The target is a YecH family protein from Photobacterium sanguinicancri.

Target sequence: MTESVHAHNVLNMLLEDGADFTLASLRQAVVTQFGDDVRFYTCSQQGLTFDALLAFLLDRRKVIQDGDKITANRDRMCSH

Starting antibody Fv, with heavy (HC) and light (LC) chains each numbered sequentially: VH: QVQLVQSGAEVKKPGSSVKVSCKASGGSIRDGAVSWVRQAPGQGLEWMGGIFPFLGILNYAQKFQGRVTITADESTSTAYMELSSLRSEDTAVYYCARSNPGQYGFFAIWGQGTMVTVSS VL: DIQMTQSPSTLSASVGDRVTITCRASRDIEEGLAWYQQKPGKAPKLLIYLADELESGVPSRFSGSGSGTEFTLTISSLQPDDFATYYCQQSFDLSGLTFGGGTKVEIK

Backbone model:
């Protein structure tokens, strides 16, 4: 059965107080919470792998890459 | 300044393959996507596929699925595109293009282009 | 694939004119759109990303607007250097990037 998780769940993980993620630790946290075959959806996309979702979020500047660190961009969290 | 330098022009026979290289200087290919875009004479731009090393993503345009292979060698900062089973309609200029760091779908830096001519 | 439709395909204009080029997406792409300029024999040059963000070093007479399915590139006062072909490109679906068919801006 295909599990489908709203993309905001990943954003919420990044927005937690004290969040300190690299790509590796974020991927592991996603796998731990949702399983290694999880798929994500947004309002307009379905069936995204974690890595495809992350590329989308980075490109929209909702998520920032700084070296190995991945953080939420609070200034662009308004998804509507 | 990051620059993309591509391998030289090639003349190929139908049915053969071509492999075009794209070397990044002044930066790494890890931090952004490298895409391949072609343009037939007098025609528009056509995305062929891209490799996103930071995320380990490799995507091919549906039209080229099965004929195109895109790879990257981070140690030499070089990306490669190989197109097989060449036909005359594959005659085009082939560009590599790359995003600014932290972006994947917006191509700020382009190679000079590689002309591939497919003729009998 | 997300289809990108540009209009017009060709546009004749004079130096100093305000030029507007339209790009339509076959589905909602939010602000995931770029504009490129290409001159004959040269690689494309990024002008606008995220629909309305000006790339570093691009003259301020270039601007982008729109979201969803309708997007516009505007050149507020056309300069001699601006006679070129312009392409839009969606980056909403990174598994299948697509370009518009292009708009050639020619001297009147």
């Amino acid at each position: 059965m295909t599990e489908s998780v709203h993309a905001h769940n990943v954003l919420n993980m990044l927005l937690e107080d004290g969040a300190d993620f690299t790509l590796a630790s974020l991927r592991q946290a996603v796998v731990t919470q949702f399983g290694d075959d999880v798929r994500f959806y947004t309002c307009s996309q379905q069936g995204l792998t974690f890595d495809a979702l992350l590329a989308f979020l980075l490109d929209r500047r909702k998520v920032i890459q700084d070296g190995d660190k991945i953080t939420a961009n609070r200034d662009r969290m308004c998804s509507h | 300044q990051v620059q993309l330098v591509q391998s030289g022009a090639e003349v190929k026979k139908p049915g053969s393959s071509v492999k075009v290289s794209c070397k990044a200087s002044g930066g790494s290919i890890r931090d952004g996507a490298v895409s391949w875009v072609r343009q037939a004479p007098g025609q528009g731009l056509e995305w062929m596929g891209g490799i996103f090393p930071f995320l380990g993503i490799l995507n091919y345009a549906q039209k080229f699925q099965g004929r195109v292979t895109i790879t990257a060698d981070e140690s030499t900062s070089t990306a490669y595109m190989e197109l097989s089973s060449l036909r005359s309609e594959d005659t085009a200029v082939y560009y590599c293009a790359r995003s600014n760091p932290g972006q994947y779908g917006f191509f700020a830096i382009w190679g000079q282009g590689t002309m591939v001519t497919v003729s009998s | 694939d997300i289809q990108m439709t540009q209009s017009p395909s060709t546009l004749s204009a004079s130096v100093g004119d305000r030029v507007t080029i339209t790009c339509r997406a076959s589905r909602d792409i939010e602000e995931g759109l770029a504009w490129y300029q290409q001159k004959p024999g040269k690689a494309p040059k990024l002008l606008i990303y995220l629909a309305d963000e000006l790339e570093s070093g691009v003259p301020s007479r270039f601007s982008g607007s729109g979201s969803g399915t309708e997007f516009t590139l505007t050149i507020s006062s056309l300069q001699p250097d601006d006679f070129a072909t312009y392409y839009c490109q969606q980056s909403f679906d990174l598994s299948g990037l697509t370009f518009g068919g292009g708009t050639k801006v020619e001297i009147k």

Every structure and outcome here comes from computation, with nothing measured at the bench.

What happens with glutamate in place of HC Gly102, isoleucine in place of HC Tyr104 and arginine in place of HC Gly105? The candidate ranks lower than the starting design, which remains the incumbent. In the original CDR-H3, Tyr104 rests against target Ala55 and Leu58, and the backbones of HC Tyr104 and Gly105 hydrogen-bond to target Asp59. Replacing the glycines may crowd this loop, but the candidate cannot be placed reliably enough to tell.

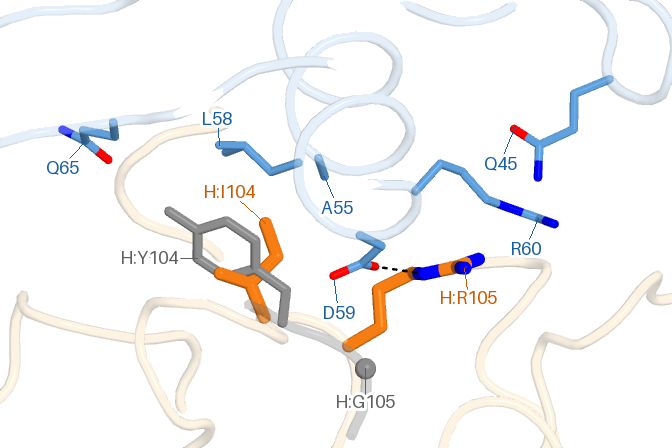
Isoleucine at HC 104 and arginine at HC 105 near target Ala55, Leu58 and Asp59, with old side chains gray, new ones orange and target residues blue. The close-ups each come from a single predicted structure, whose polar contacts are dashed; the text follows the consensus of the predictions, so the two can differ.

How about leucine in place of HC Phe106, phenylalanine in place of LC Leu50 and isoleucine in place of LC Leu94? The modelled interaction gets weaker. The original residues lie against target Asp59, Arg60 and Ala55, respectively. All three stay hydrophobic, suggesting that shape matters, though no dependable pose emerges.

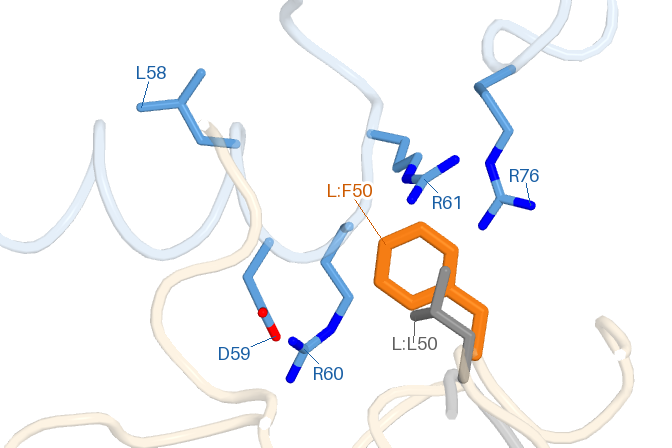
Phenylalanine at LC 50 near target Arg60 and Arg61.

What does threonine in place of HC Gly102 do alone? It is expected to reduce affinity. The glycine only grazes target Leu58 and Gln65, and threonine's placement is uncertain. This spot may need glycine's small size or backbone freedom, which would also fit the earlier glutamate result.

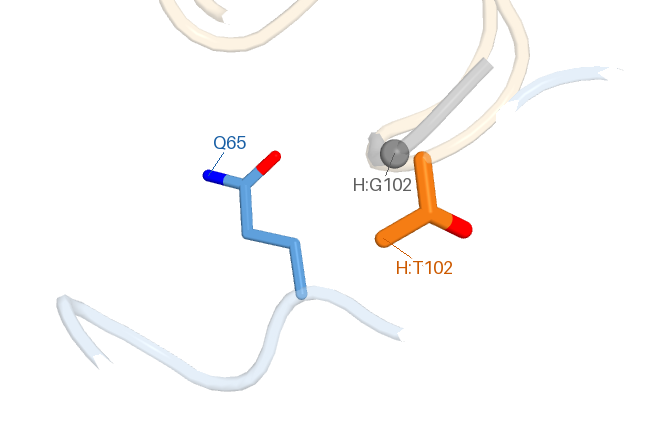
Threonine at HC 102, overlaid on the earlier pose near target Gln65.

And arginine in place of HC Leu55? This ranks lower. The CDR-H2 leucine sits on a hydrophobic patch formed by target Leu23, Leu54 and Ala55. No trustworthy arrangement is found for arginine, whose charge is probably a poor match for that surface.

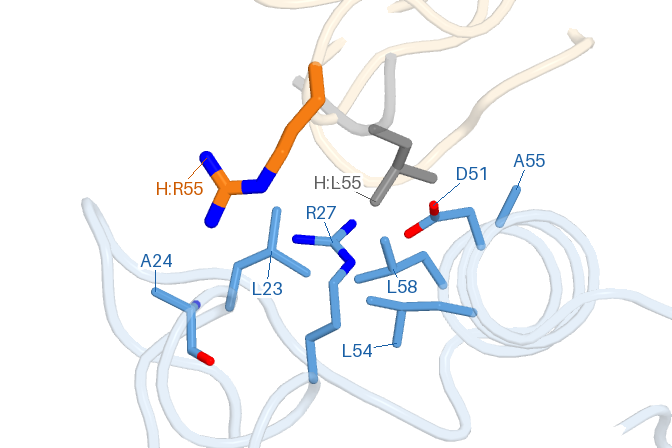
Arginine at HC 55, overlaid on the earlier pose near target Leu23, Leu54 and Ala55.

What comes of aspartate in place of LC Phe92? The modelled interaction gets much stronger, and this becomes the incumbent. The CDR-L3 phenylalanine lies against target Ser44, Gln45 and Phe56. Aspartate instead hydrogen-bonds to the first two and forms a salt bridge with target Arg60. Nearby, LC Arg27 and Ile29 gain hydrogen bonds, and LC Leu94 reaches target Phe56. The likely lesson is that a small carboxylate satisfies polar groups that a ring merely covers.

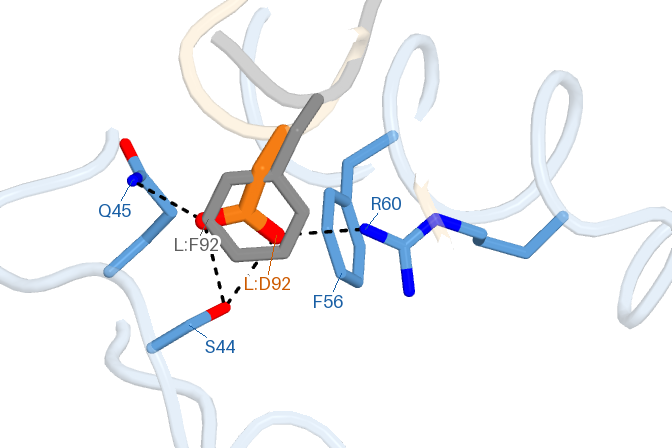
Aspartate at LC 92 among target Ser44, Gln45, Phe56 and Arg60.

What if tyrosine goes in place of both HC Phe106 and LC Ser91, with histidine in place of LC Asp93? The candidate ranks higher, and all three changes carry forward. LC Tyr91 trades serine's hydrogen bond to target Asp59 for packing, while LC His93 settles against target Gln45 and Leu48, where aspartate only brushed Gln45. HC Tyr106 gives up phenylalanine's contact with target Asp59. Broader CDR-L3 packing may outweigh that loss, but no single change can be credited.

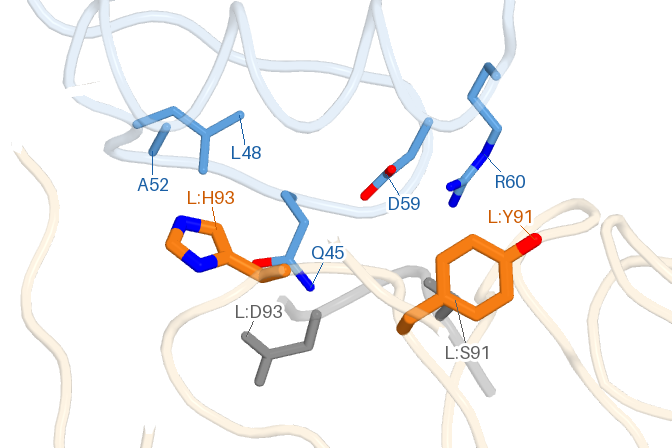
Tyrosine at LC 91 and histidine at LC 93 near target Gln45, Leu48 and Asp59.

How does threonine in place of HC Asn100 fare alongside serine in place of LC Tyr91 and phenylalanine in place of LC Asp92? It ranks far lower, with no reliable pose. HC Asn100 has no stable target contact, so suspicion falls on the two reversions, which remove the ring against target Asp59 and the carboxylate linking target Ser44, Gln45 and Arg60.

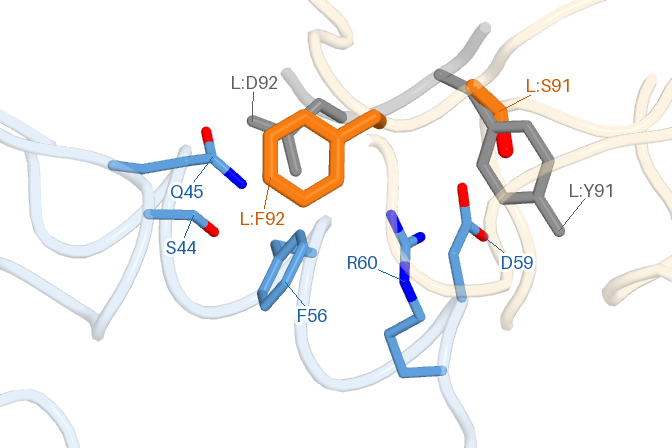
Serine at LC 91 and phenylalanine at LC 92 near target Ser44, Gln45, Asp59 and Arg60.

What about glutamine in place of HC Arg30, histidine in place of HC Tyr104 and asparagine in place of LC Leu50? Together they are expected to reduce affinity sharply. HC Gln30 loses only a faint contact. HC His104 gains a hydrogen bond to target Asp59 but drops tyrosine's bond to target Gln65, and LC Asn50 keeps target Arg60 while losing Arg61. CDR-H2 also slips off target Ile70 and Leu54, so lost packing may outweigh the new bonds.

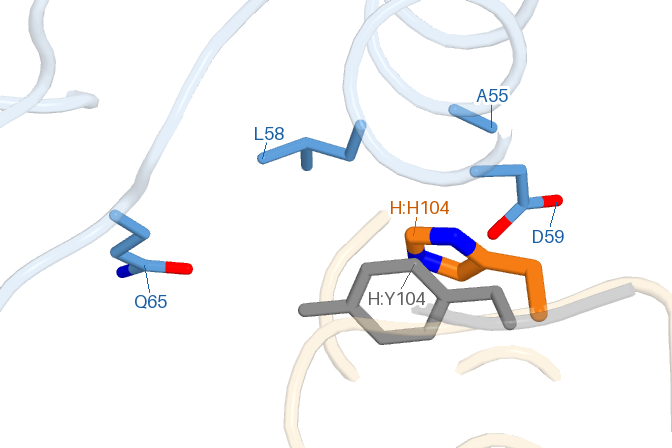
Histidine at HC 104 near target Ala55, Leu58, Asp59 and Gln65.

Where does tyrosine in place of HC Phe54 lead, with serine in place of both LC Glu30 and LC Leu50? The modelled interaction gets much weaker, and the pose is unresolved. In the incumbent, HC Phe54 nestles against target Leu23, Gln65 and Ile70, where an added hydroxyl may be awkward. The short serines may also forfeit packing against target Ser44, Arg60 and Arg61.

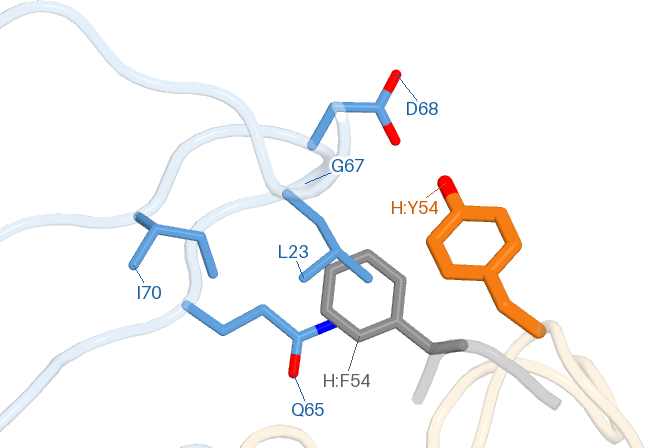
Tyrosine at HC 54, overlaid on the earlier pose near target Leu23, Gln65 and Ile70.

What follows from threonine in place of HC Pro101, valine in place of LC Ile29 and aspartate in place of LC Glu53? The trio is expected to enhance affinity and becomes the incumbent. Local contacts do not explain why: HC Thr101 just skims target Gln65, LC Val29 loses a backbone hydrogen bond to target Arg60, and LC Asp53 keeps a salt bridge with target Arg76 but not Arg61. The benefit may arise elsewhere, as HC Arg30 pairs with target Asp68, HC Asp31 hydrogen-bonds to target Gln65, and HC Leu55 regains target Leu23.

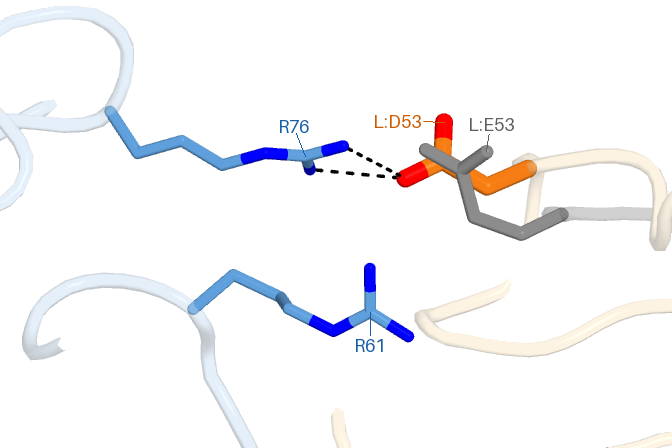
Aspartate at LC 53 near target Arg61 and Arg76.

How does aspartate in place of LC Glu31 compare? It ranks about level, so the incumbent stays. The shorter acid keeps the salt bridge to target Arg60 but no longer packs against it. LC Glu30 gains a bridge to that arginine while LC Asp92 loses its hydrogen bond to target Gln45, plausibly an even trade.

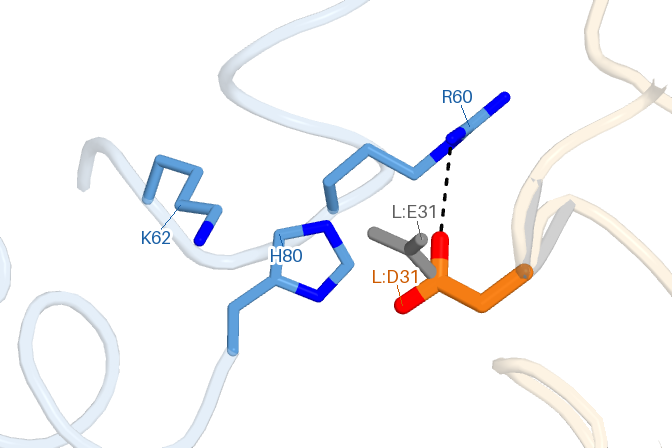
Aspartate at LC 31 near target Arg60, Lys62 and His80.

And isoleucine in place of HC Thr101? The modelled interaction gets weaker. Both residues make only glancing contact with target Gln65, so the contacts leave this unexplained.

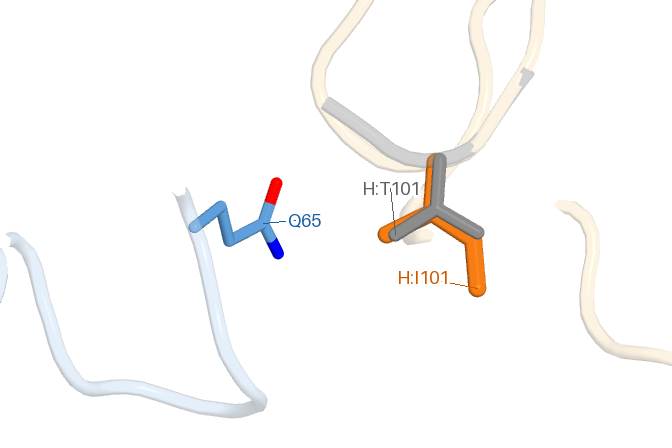
Isoleucine at HC 101 near target Gln65.

What results from histidine in place of HC Asp31, glutamine in place of LC Glu31 and aspartate in place of LC Leu50? The candidate ranks lower. HC His31 still hydrogen-bonds to target Gln65, and LC Asp50 swaps packing for salt bridges with target Arg61 and Arg76. However, LC Gln31 loses the bridge to target Arg60, and HC Arg30 parts from target Asp68. New charge pairs apparently need not repay what they displace.

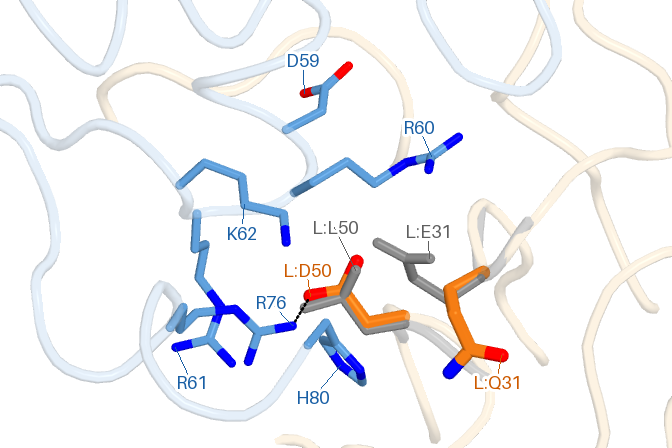
Aspartate at LC 50 and glutamine at LC 31 near target Arg60, Arg61 and Arg76.

How about isoleucine in place of HC Phe54, alanine in place of HC Gly105 and methionine in place of LC Leu50? These are expected to reduce affinity greatly. HC Ile54 hardly reaches target Leu23 and Gln65 and misses Ile70, while LC Met50 loses target Arg61. HC Ala105 preserves the backbone bond to target Asp59, making lost packing the likelier cause.

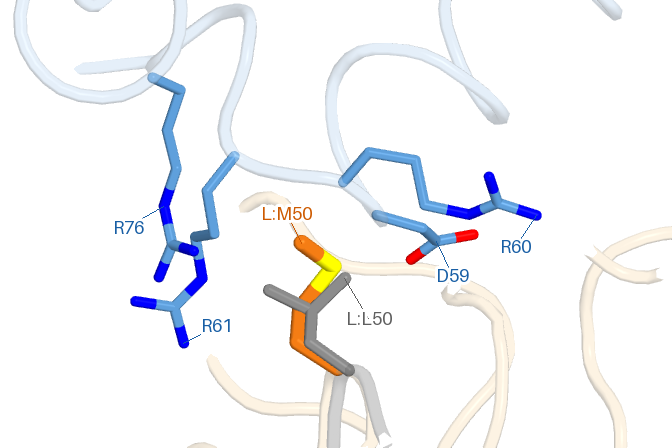
Methionine at LC 50 near target Arg60 and Arg61.

What happens with asparagine in place of HC Phe54, threonine in place of LC Gly32 and glutamine in place of LC Asp92? The candidate ranks far lower, and its pose shifts. HC Asn54 only brushes target Leu23 and Arg27. LC Thr32 leans on target Arg60, and LC Gln92 hydrogen-bonds to it, but lacks aspartate's salt bridge and its bond to target Ser44. Disturbing both the hydrophobic and polar patches probably accounts for the drop.

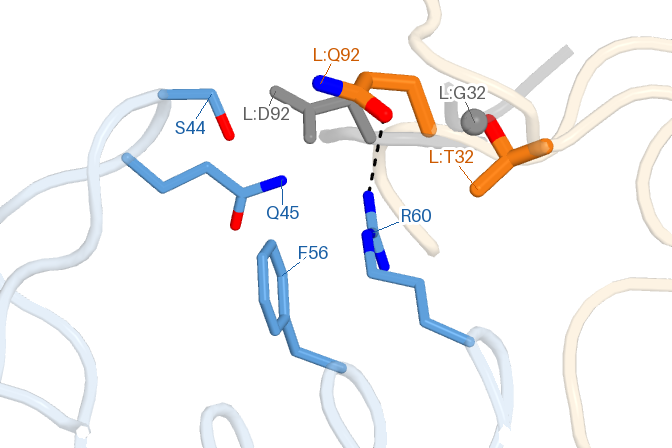
Glutamine at LC 92 and threonine at LC 32 near target Ser44, Gln45 and Arg60.

The best design carries HC Thr101 and Tyr106 with LC Val29, Asp53, Tyr91, Asp92 and His93. It ranks far higher than the start, and its interface is predicted with moderate confidence.

Its sequence: VH: QVQLVQSGAEVKKPGSSVKVSCKASGGSIRDGAVSWVRQAPGQGLEWMGGIFPFLGILNYAQKFQGRVTITADESTSTAYMELSSLRSEDTAVYYCARSNTGQYGYFAIWGQGTMVTVSS VL: DIQMTQSPSTLSASVGDRVTITCRASRDVEEGLAWYQQKPGKAPKLLIYLADDLESGVPSRFSGSGSGTEFTLTISSLQPDDFATYYCQQYDHLSGLTFGGGTKVEIK

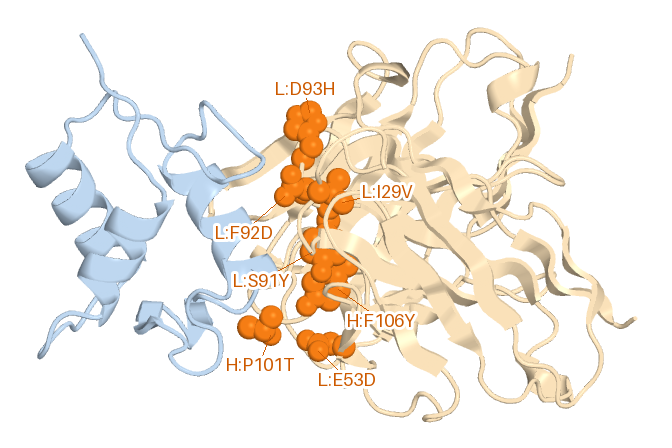
The final complex, with the target pale blue, the binder pale orange and side chains that differ from the start as orange spheres.

For this target, the predictions most clearly favor a small acid at LC 92, facing target Ser44, Gln45 and Arg60. They also favor phenylalanine at HC 54 and leucine at HC 55 on the hydrophobic patch around target Leu23. Target Arg60, Arg61 and Arg76 appear to suit a mixture of acids at LC 31 and 53 and leucine packing at LC 50. Target Asp59 takes backbone hydrogen bonds from HC Tyr104 and Gly105, with LC Tyr91 alongside.

The predictions argue against phenylalanine at LC 92, arginine at HC 55, isoleucine at HC 101 and added bulk at HC Gly102. HC Phe54 and LC Leu50 also look worth keeping: every candidate replacing either ranks lower, though always with other changes present.